# Reading a nanobody interface, swap by swap

The starting design is a nanobody modelled against a dTTP/UTP pyrophosphatase from Flavobacteriaceae, sitting along an exposed strand and a neighbouring helix.

Target: MHHKEFEHFDVVLASGSPRRQELLRAMGIPHRVEVRTIEENYPSELKGHEITDFLAHKKAEAFDALQSNQIVITSDTIVWFEGRPVEKPRDRNHALAMLESLSGTMHEVFTSVCFKTRNETKIVHDCTKVWIEQQSSQELEYYVDHFHPMDKAGSYGIQDFFGYIAVSRIEGCYYNVMGLPTRLVYQNLVSLVKGPAKE

Starting nanobody: QVQLQESGGGLVQAGGSLRLSCAASGSISSSTQMGWYRQAPGKEREQVAGIISGIVTLYADSVKGRFTISRDNDTVYLQMNSLKPEDTAVYYCAADAQGGYVGGPNSYYWGQGTQVTVSS

A model of the two together, with the target as the first chain:
């Protein structure tokens, strides 16, 4: 609608994340969802955005033989705390332990986005700092038991109850914490569909 | 502002090797994607290889296993082995000067290009 050039493109969001799907839809970008499973291992020496850059690229490598009008978008998000990634919890006790460690302190969220076309692959990333006010064990148990944040790195969503009552400050893009740095994605997609002026 | 200078192009017989270099003047973040593109007459410019943080490497399918990209500070290299006539093109160095979470999609700096010609 806003940028009519999108009508001529097949934009593929390669993410099963409902949050990323909703964000791209809300941005008014016509697209379809197609996920291809990969092993999400990475070299142990990688740190911070290097991890998300690597994994976003690995996900994009699952797509080959692209048509000239295809743009594949892959993404990866981590919570980075004390020099290590905080991943999705395995179970309730692990979720509580993660939230206890993040409580009363600051952590970083890195999201990398890979744009793959027939002619190139480009990777960008964003970093947002998030401060969590100290939480009681009862508050954390209530959150985990009623909001089921098991599908989220760090065992919380900034957009839900935990964000309402526990997040005191952010520095950076809010939507990056949800898993998609929407300003960067929008600008890069617009550039791709408009192309270089007068090839 | 960043300026890129390519070197190392030339004429080589099929099966031969060349090593391209690209020196950047100005400050480029280690997290910024740099790489090589090529354009043959009458064809679109295409990415050959890219490198981020010296660790994540990207290759076009047509050059995988034959070409190797590497980076040493603000200099990026492309080692081209087992060259084929189809590799004949002008090769351009590129850098995304905005790096990370900042910048617009038109932030690439380009070199002037170096000719690679592979004879049969």
């Amino acid at each position: 609608m806003h940028h009519k050039e999108f009508e001529h493109f097949d934009v593929v969001l390669a993410s099963g994340s409902p949050r990323r799907q909703e964000l791209l839809r809300a941005m008014g970008i016509p697209h379809r969802v197609e996920v291809r499973t990969i092993e999400e291992n990475y070299p142990s020496e990688l740190k911070g955005h290097e991890i998300t850059d690597f994994l976003a690229h690995k996900k994009a490598e699952a797509f080959d033989a692209l048509q000239s009008n295809q743009i594949v978008i892959t993404s990866d998000t981590i919570v980075w705390f004390e020099g290590r990634p905080v991943e999705k919890p395995r179970d309730r006790n692990h979720a509580l332990a993660m939230l206890e460690s993040l409580s009363g302190t600051m952590h970083e969220v890195f999201t990398s986005v890979c744009f793959k076309t027939r002619n190139e692959t480009k990777i960008v990333h964003d970093c947002t700092k998030v401060w969590i006010e100290q939480q009681s064990s009862q508050e954390l148990e209530y959150y985990v038991d009623h909001f089921h944040p098991m599908d989220k790195a760090g065992s919380y969503g900034i957009q839900d109850f935990f964000g309402y009552i526990a997040v005191s400050r952010i520095e950076g893009c809010y939507y990056n914490v949800m898993g998609l740095p929407t300003r960067l994605v929008y600008q890069n997609l617009v550039s791709l569909v408009k192309g270089p002026a007068k090839e | 502002q960043v300026q890129l200078q390519e070197s190392g192009g030339g004429l080589v017989q099929a099966g031969g090797s060349l090593r391209l270099s690209c020196a950047a003047s100005g400050s480029i973040s280690s997290s910024t994607q740099m790489g090589w593109y090529r354009q043959a007459p009458g064809k679109e410019r295409e990415q050959v290889a890219g490198i981020i943080s010296g660790i994540v490497t990207l290759y076009a399918d047509s050059v995988k296993g034959r070409f190797t990209i590497s980076r040493d500070n603000d200099t990026v290299y492309l080692q081209m082995n087992s060259l084929k006539p189809e590799d004949t093109a002008v090769y351009y160095c590129a850098a995304d000067a905005q790096g990370g979470y900042v910048g617009g999609p038109n932030s690439y700096y380009w070199g002037q290009g170096t000719q690679v010609t592979v004879s049969s």

Residues are numbered sequentially along each chain, not by an antibody scheme. The nanobody's Gln33, Tyr37, Glu44 and Gln47 hydrogen-bond to the target between Asn119 and Ile123. Its CDR2 loop lies against the helix running past Glu50 and His57, while Asp96 and Tyr108 in CDR3 meet the target's Lys122.

Every structure and outcome here is computed, with nothing measured at the bench. Each variant is compared with the parent, the best design so far.

## 1. What does Q33I do in CDR1?

Prediction: Q33I binds far worse. Glutamine hydrogen-bonds to the backbone of the target's Thr121 and Ile123, which isoleucine's side chain cannot do. The model no longer places the nanobody reliably, suggesting that these bonds anchor it.

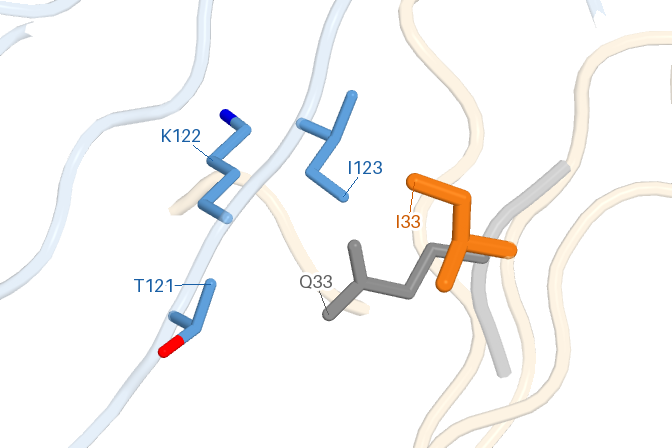
Q33I beside the target's Thr121, Lys122 and Ile123, with the old side chain gray, the new one orange and target residues blue. In every panel, a dashed line is a polar contact in that particular model; some don't hold up in repeat predictions, and the text doesn't count them.

## 2. How does S53A fare in CDR2?

Prediction: Binding is far worse with S53A. The serine only grazes the target's His49, yet without its hydroxyl no convincing pose emerges. The contacts don't explain so large a drop.

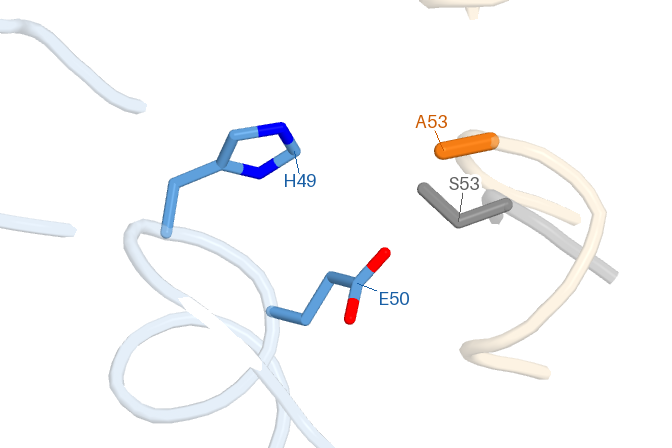
S53A near the target's His49 and Glu50.

## 3. What about Y101L in CDR3?

Prediction: Y101L binds about as well as the parent. Tyrosine has no stable contact, and leucine merely brushes the target's Arg183 and Gln187. A salt bridge appears between nanobody Lys64 and target Glu61, without evident benefit.

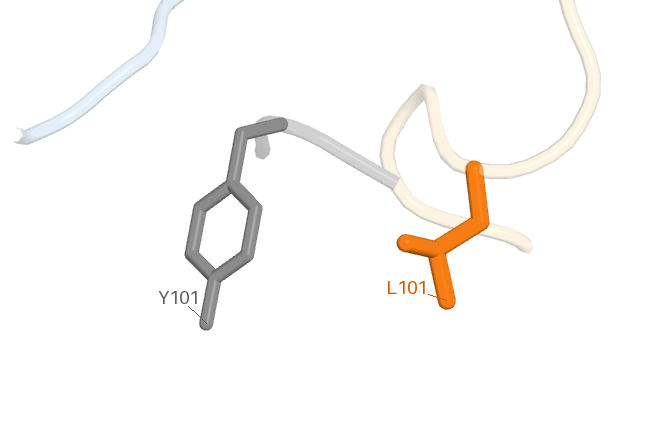
Y101L with the old binder laid onto the new pose, and no target residue near enough to draw.

## 4. What happens with Y108G?

Prediction: Y108G makes little difference. The CDR3 ring rests against the target's Lys122; glycine gives up that contact, and the pose shifts. The ring seems dispensable.

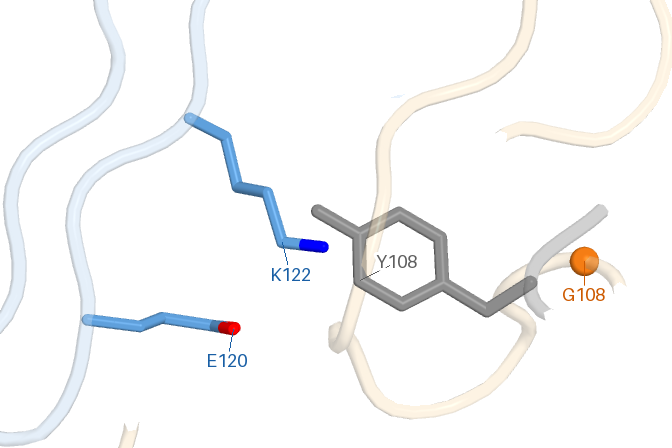
Y108G by the target's Glu120 and Lys122.

## 5. Does D96E change things?

Prediction: The D96E variant binds far worse. Aspartate forms a salt bridge with the target's Lys122, whereas glutamate touches the lysine without pairing with it. The charge is unchanged, so the longer side chain may fit poorly.

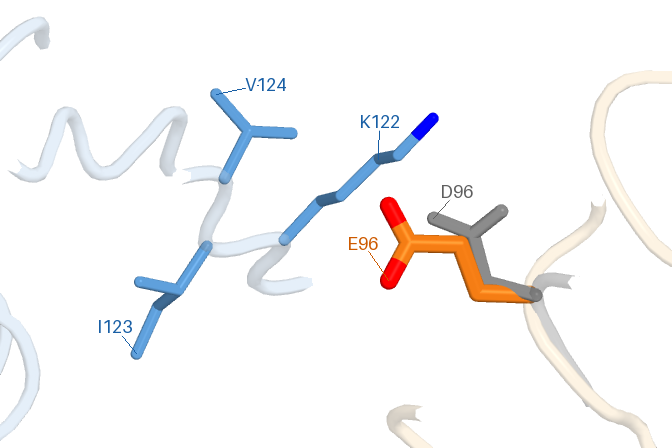
D96E facing the target's Lys122, Ile123 and Val124.

## 6. Where does I55L lead?

Prediction: I55L binds worse. This CDR2 isoleucine nestles against the target's Leu46 and Glu50, while leucine keeps only Leu46. Branching close to the backbone probably suits the spot, and a new contact from nanobody Tyr101 to target Gln187 doesn't compensate.

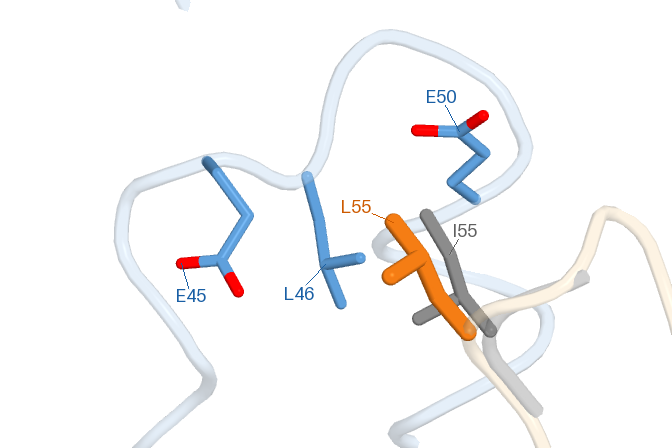
I55L with the target's Glu45, Leu46 and Glu50.

## 7. How does the interface take L58N?

Prediction: Binding is worse with L58N. Leucine, at the end of CDR2, lies against the target's His57 and Thr121. Polar asparagine hardly meets either, suggesting a site that prefers a greasy side chain.

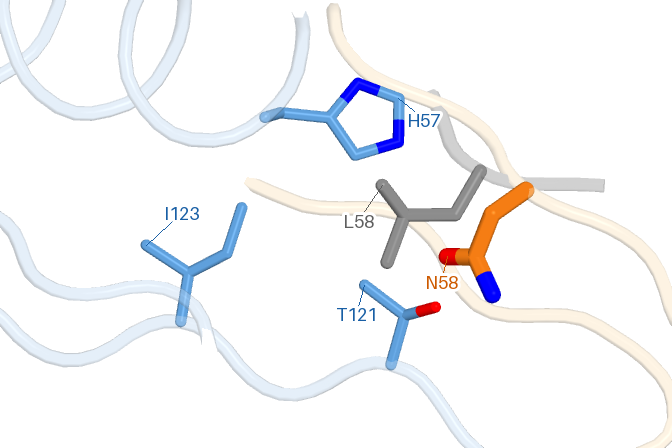
L58N near the target's His57, Thr121 and Ile123.

## 8. What does Q33T do?

Prediction: Q33T binds worse. Threonine can hydrogen-bond, but is apparently too short to reach the target backbone as glutamine does. The nanobody's Asp96 also loses its salt bridge, though its Ser53 gains a hydrogen bond to the target's Asp53.

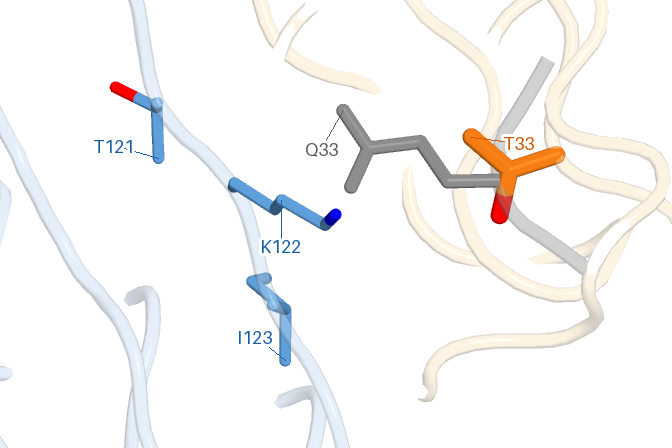
Q33T beside the target's Thr121, Lys122 and Ile123.

## 9. How does I52F fare in CDR2?

Prediction: The I52F variant binds worse. Both side chains contact the target's Ile123, so the ring finds no new partner. The backbone of nanobody Gly103 gains a hydrogen bond to target Asn188, but Gln33 loses its bond to target Thr121, which may be the greater cost.

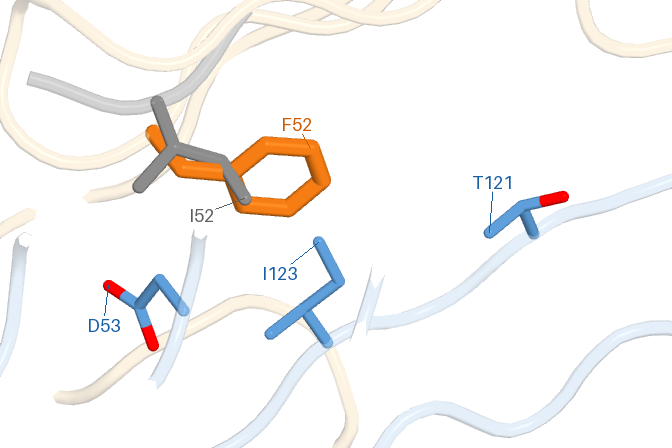
I52F among the target's Asp53, Thr121 and Ile123.

## 10. What about G54N in CDR2?

Prediction: G54N binds better and becomes the parent. Neither residue holds a contact with the target, so the effect looks indirect, perhaps through loop shape. The nanobody's Gln33 now leans on target Lys122, its Val56 meets target Asp53, and its Pro105 backbone hydrogen-bonds to target Ser191.

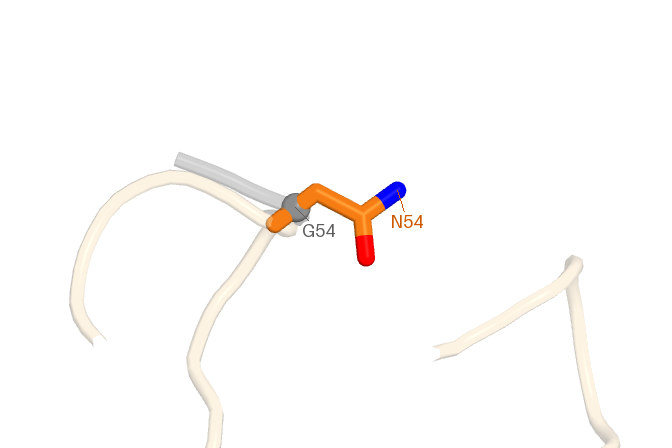
G54N, with no target residue near enough to draw.

## 11. What happens with L58M?

Prediction: Binding is better with L58M, which is carried forward alongside G54N. Leucine touches the target's His57 and Thr121; methionine trades His57 for Ile123. Its flexible, nonpolar chain may settle more snugly on the strand. Nanobody Ile52 also gains contact with target Asp53.

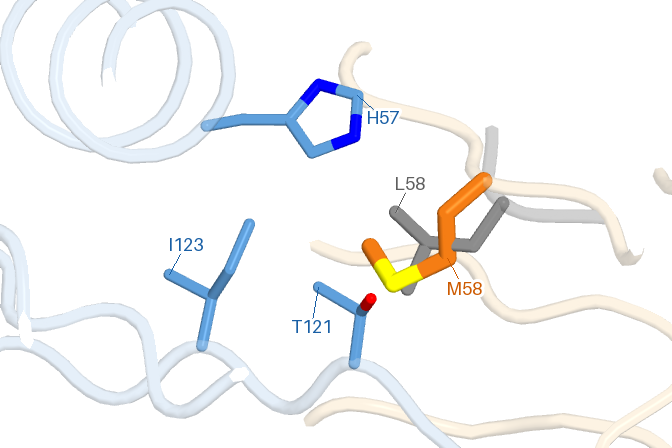
L58M near the target's His57, Thr121 and Ile123.

## 12. Where does I52Y lead?

Prediction: I52Y is roughly level with the parent. Isoleucine now touches the target's Asp53, Ile123 and His125. Tyrosine keeps the first two, adds Val124 and hydrogen-bonds to His125's side chain and backbone. Elsewhere, nanobody Val102 meets target Tyr186 while Val56 leaves target Phe54, so gains and losses may cancel.

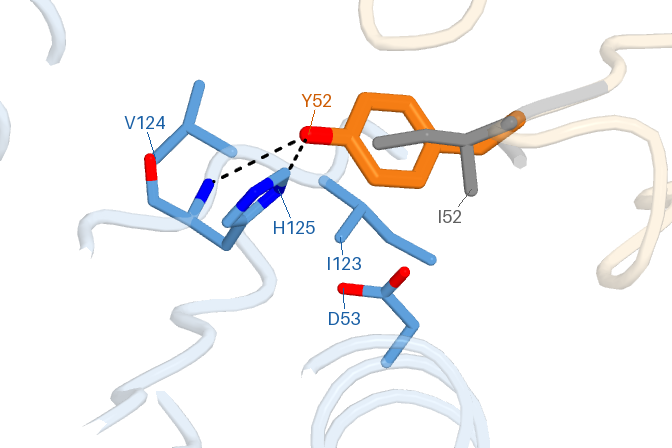
I52Y among the target's Asp53, Ile123, Val124 and His125.

## 13. How does the interface take I52K?

Prediction: I52K binds better and joins the parent. Where isoleucine offers only nonpolar contact, lysine lies along the target's Ile123 and Val124, hydrogen-bonds to His125 and forms a salt bridge with Asp53. Tyrosine reaches the same residues, so the charge pairing is the likely advantage.

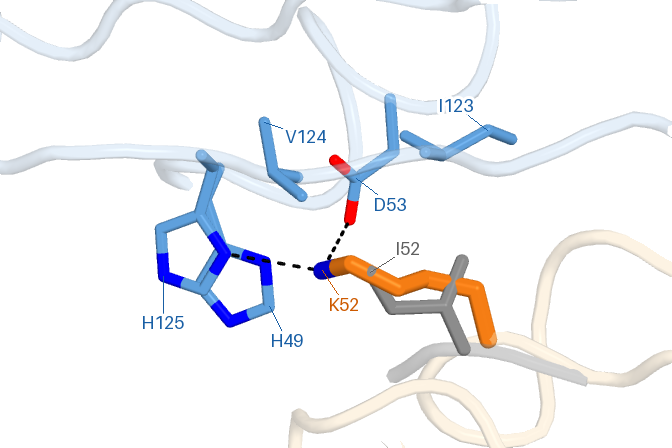
I52K with the target's His49, Asp53, Ile123, Val124 and His125.

## 14. Does D96G change things?

Prediction: D96G leaves binding about the same. Glycine gives up the salt bridge and scarcely contacts the target's Lys122. Its neighbours appear to compensate: the Ala97 backbone hydrogen-bonds to that lysine, and Gln98 to the target's His125. Losing the bridge may therefore be only part of D96E's problem.

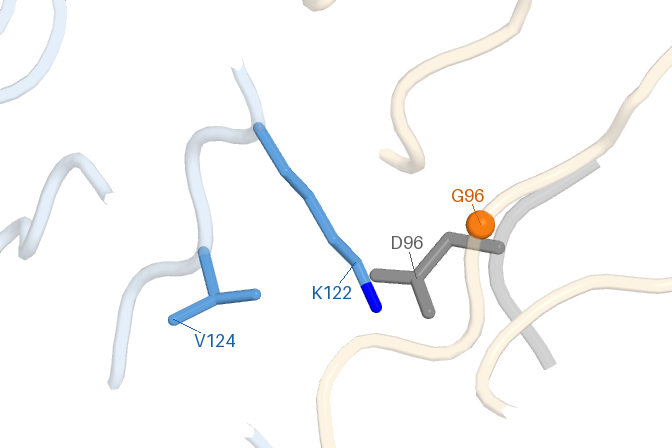
D96G by the target's Lys122 and Val124.

## 15. What does S53L do?

Prediction: The S53L variant binds worse. Serine skims the target's His49 and Asp53, while leucine presses against His49 and Glu50, and the nanobody's Lys52 loses target Val124. A nonpolar group probably suits this polar patch poorly, as with alanine.

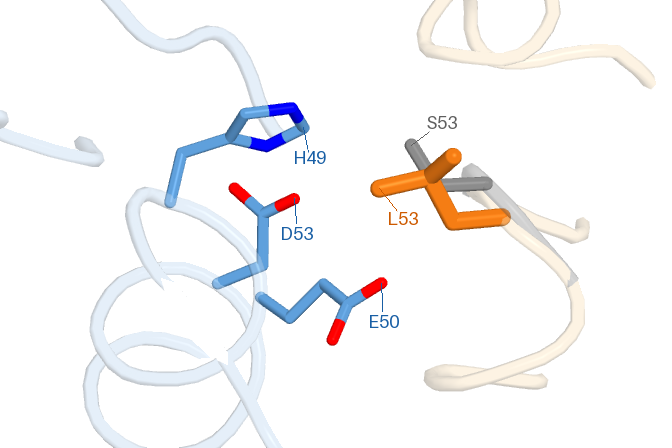
S53L near the target's His49, Glu50 and Asp53.

## 16. How does S53N fare?

Prediction: S53N neither helps nor hurts appreciably. Asparagine replaces serine's glancing contacts with a hydrogen bond to the target's Asp53. Polarity seems to be enough here, and the parent keeps its serine.

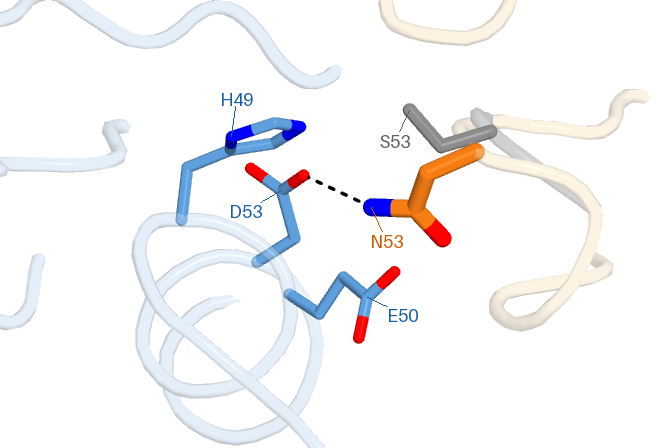
S53N near the target's His49, Glu50 and Asp53.

## What this target wants

The best design carries I52K/G54N/L58M. It has a confidently modelled interface and is predicted to bind far better than the start.

Final nanobody: QVQLQESGGGLVQAGGSLRLSCAASGSISSSTQMGWYRQAPGKEREQVAGIKSNIVTMYADSVKGRFTISRDNDTVYLQMNSLKPEDTAVYYCAADAQGGYVGGPNSYYWGQGTQVTVSS

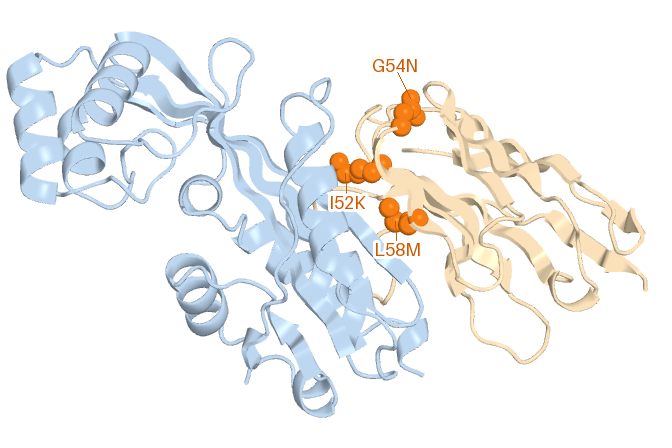
The final complex, target pale blue and nanobody pale orange, with the changed side chains as orange spheres.

The predictions favor a binder that holds the target's strand with hydrogen bonds, keeping glutamine at position 33 to reach the backbone. Framework Tyr37 and Gln47, never varied, add bonds nearby. Binder Asp96 pairs with target Lys122, though glycine is tolerated there, and the rings at 101 and 108 look optional.

In CDR2, they favor lysine at 52 to pair with the target's Asp53, a small polar residue at 53, and asparagine over glycine at 54. Nonpolar side chains complete the fit: Ile55 and the untested Val56 against the helix, and Met58 on the strand.

The swaps to avoid, by these predictions, are isoleucine or threonine at 33, phenylalanine at 52, alanine or leucine at 53, leucine at 55, asparagine at 58 and glutamate at 96.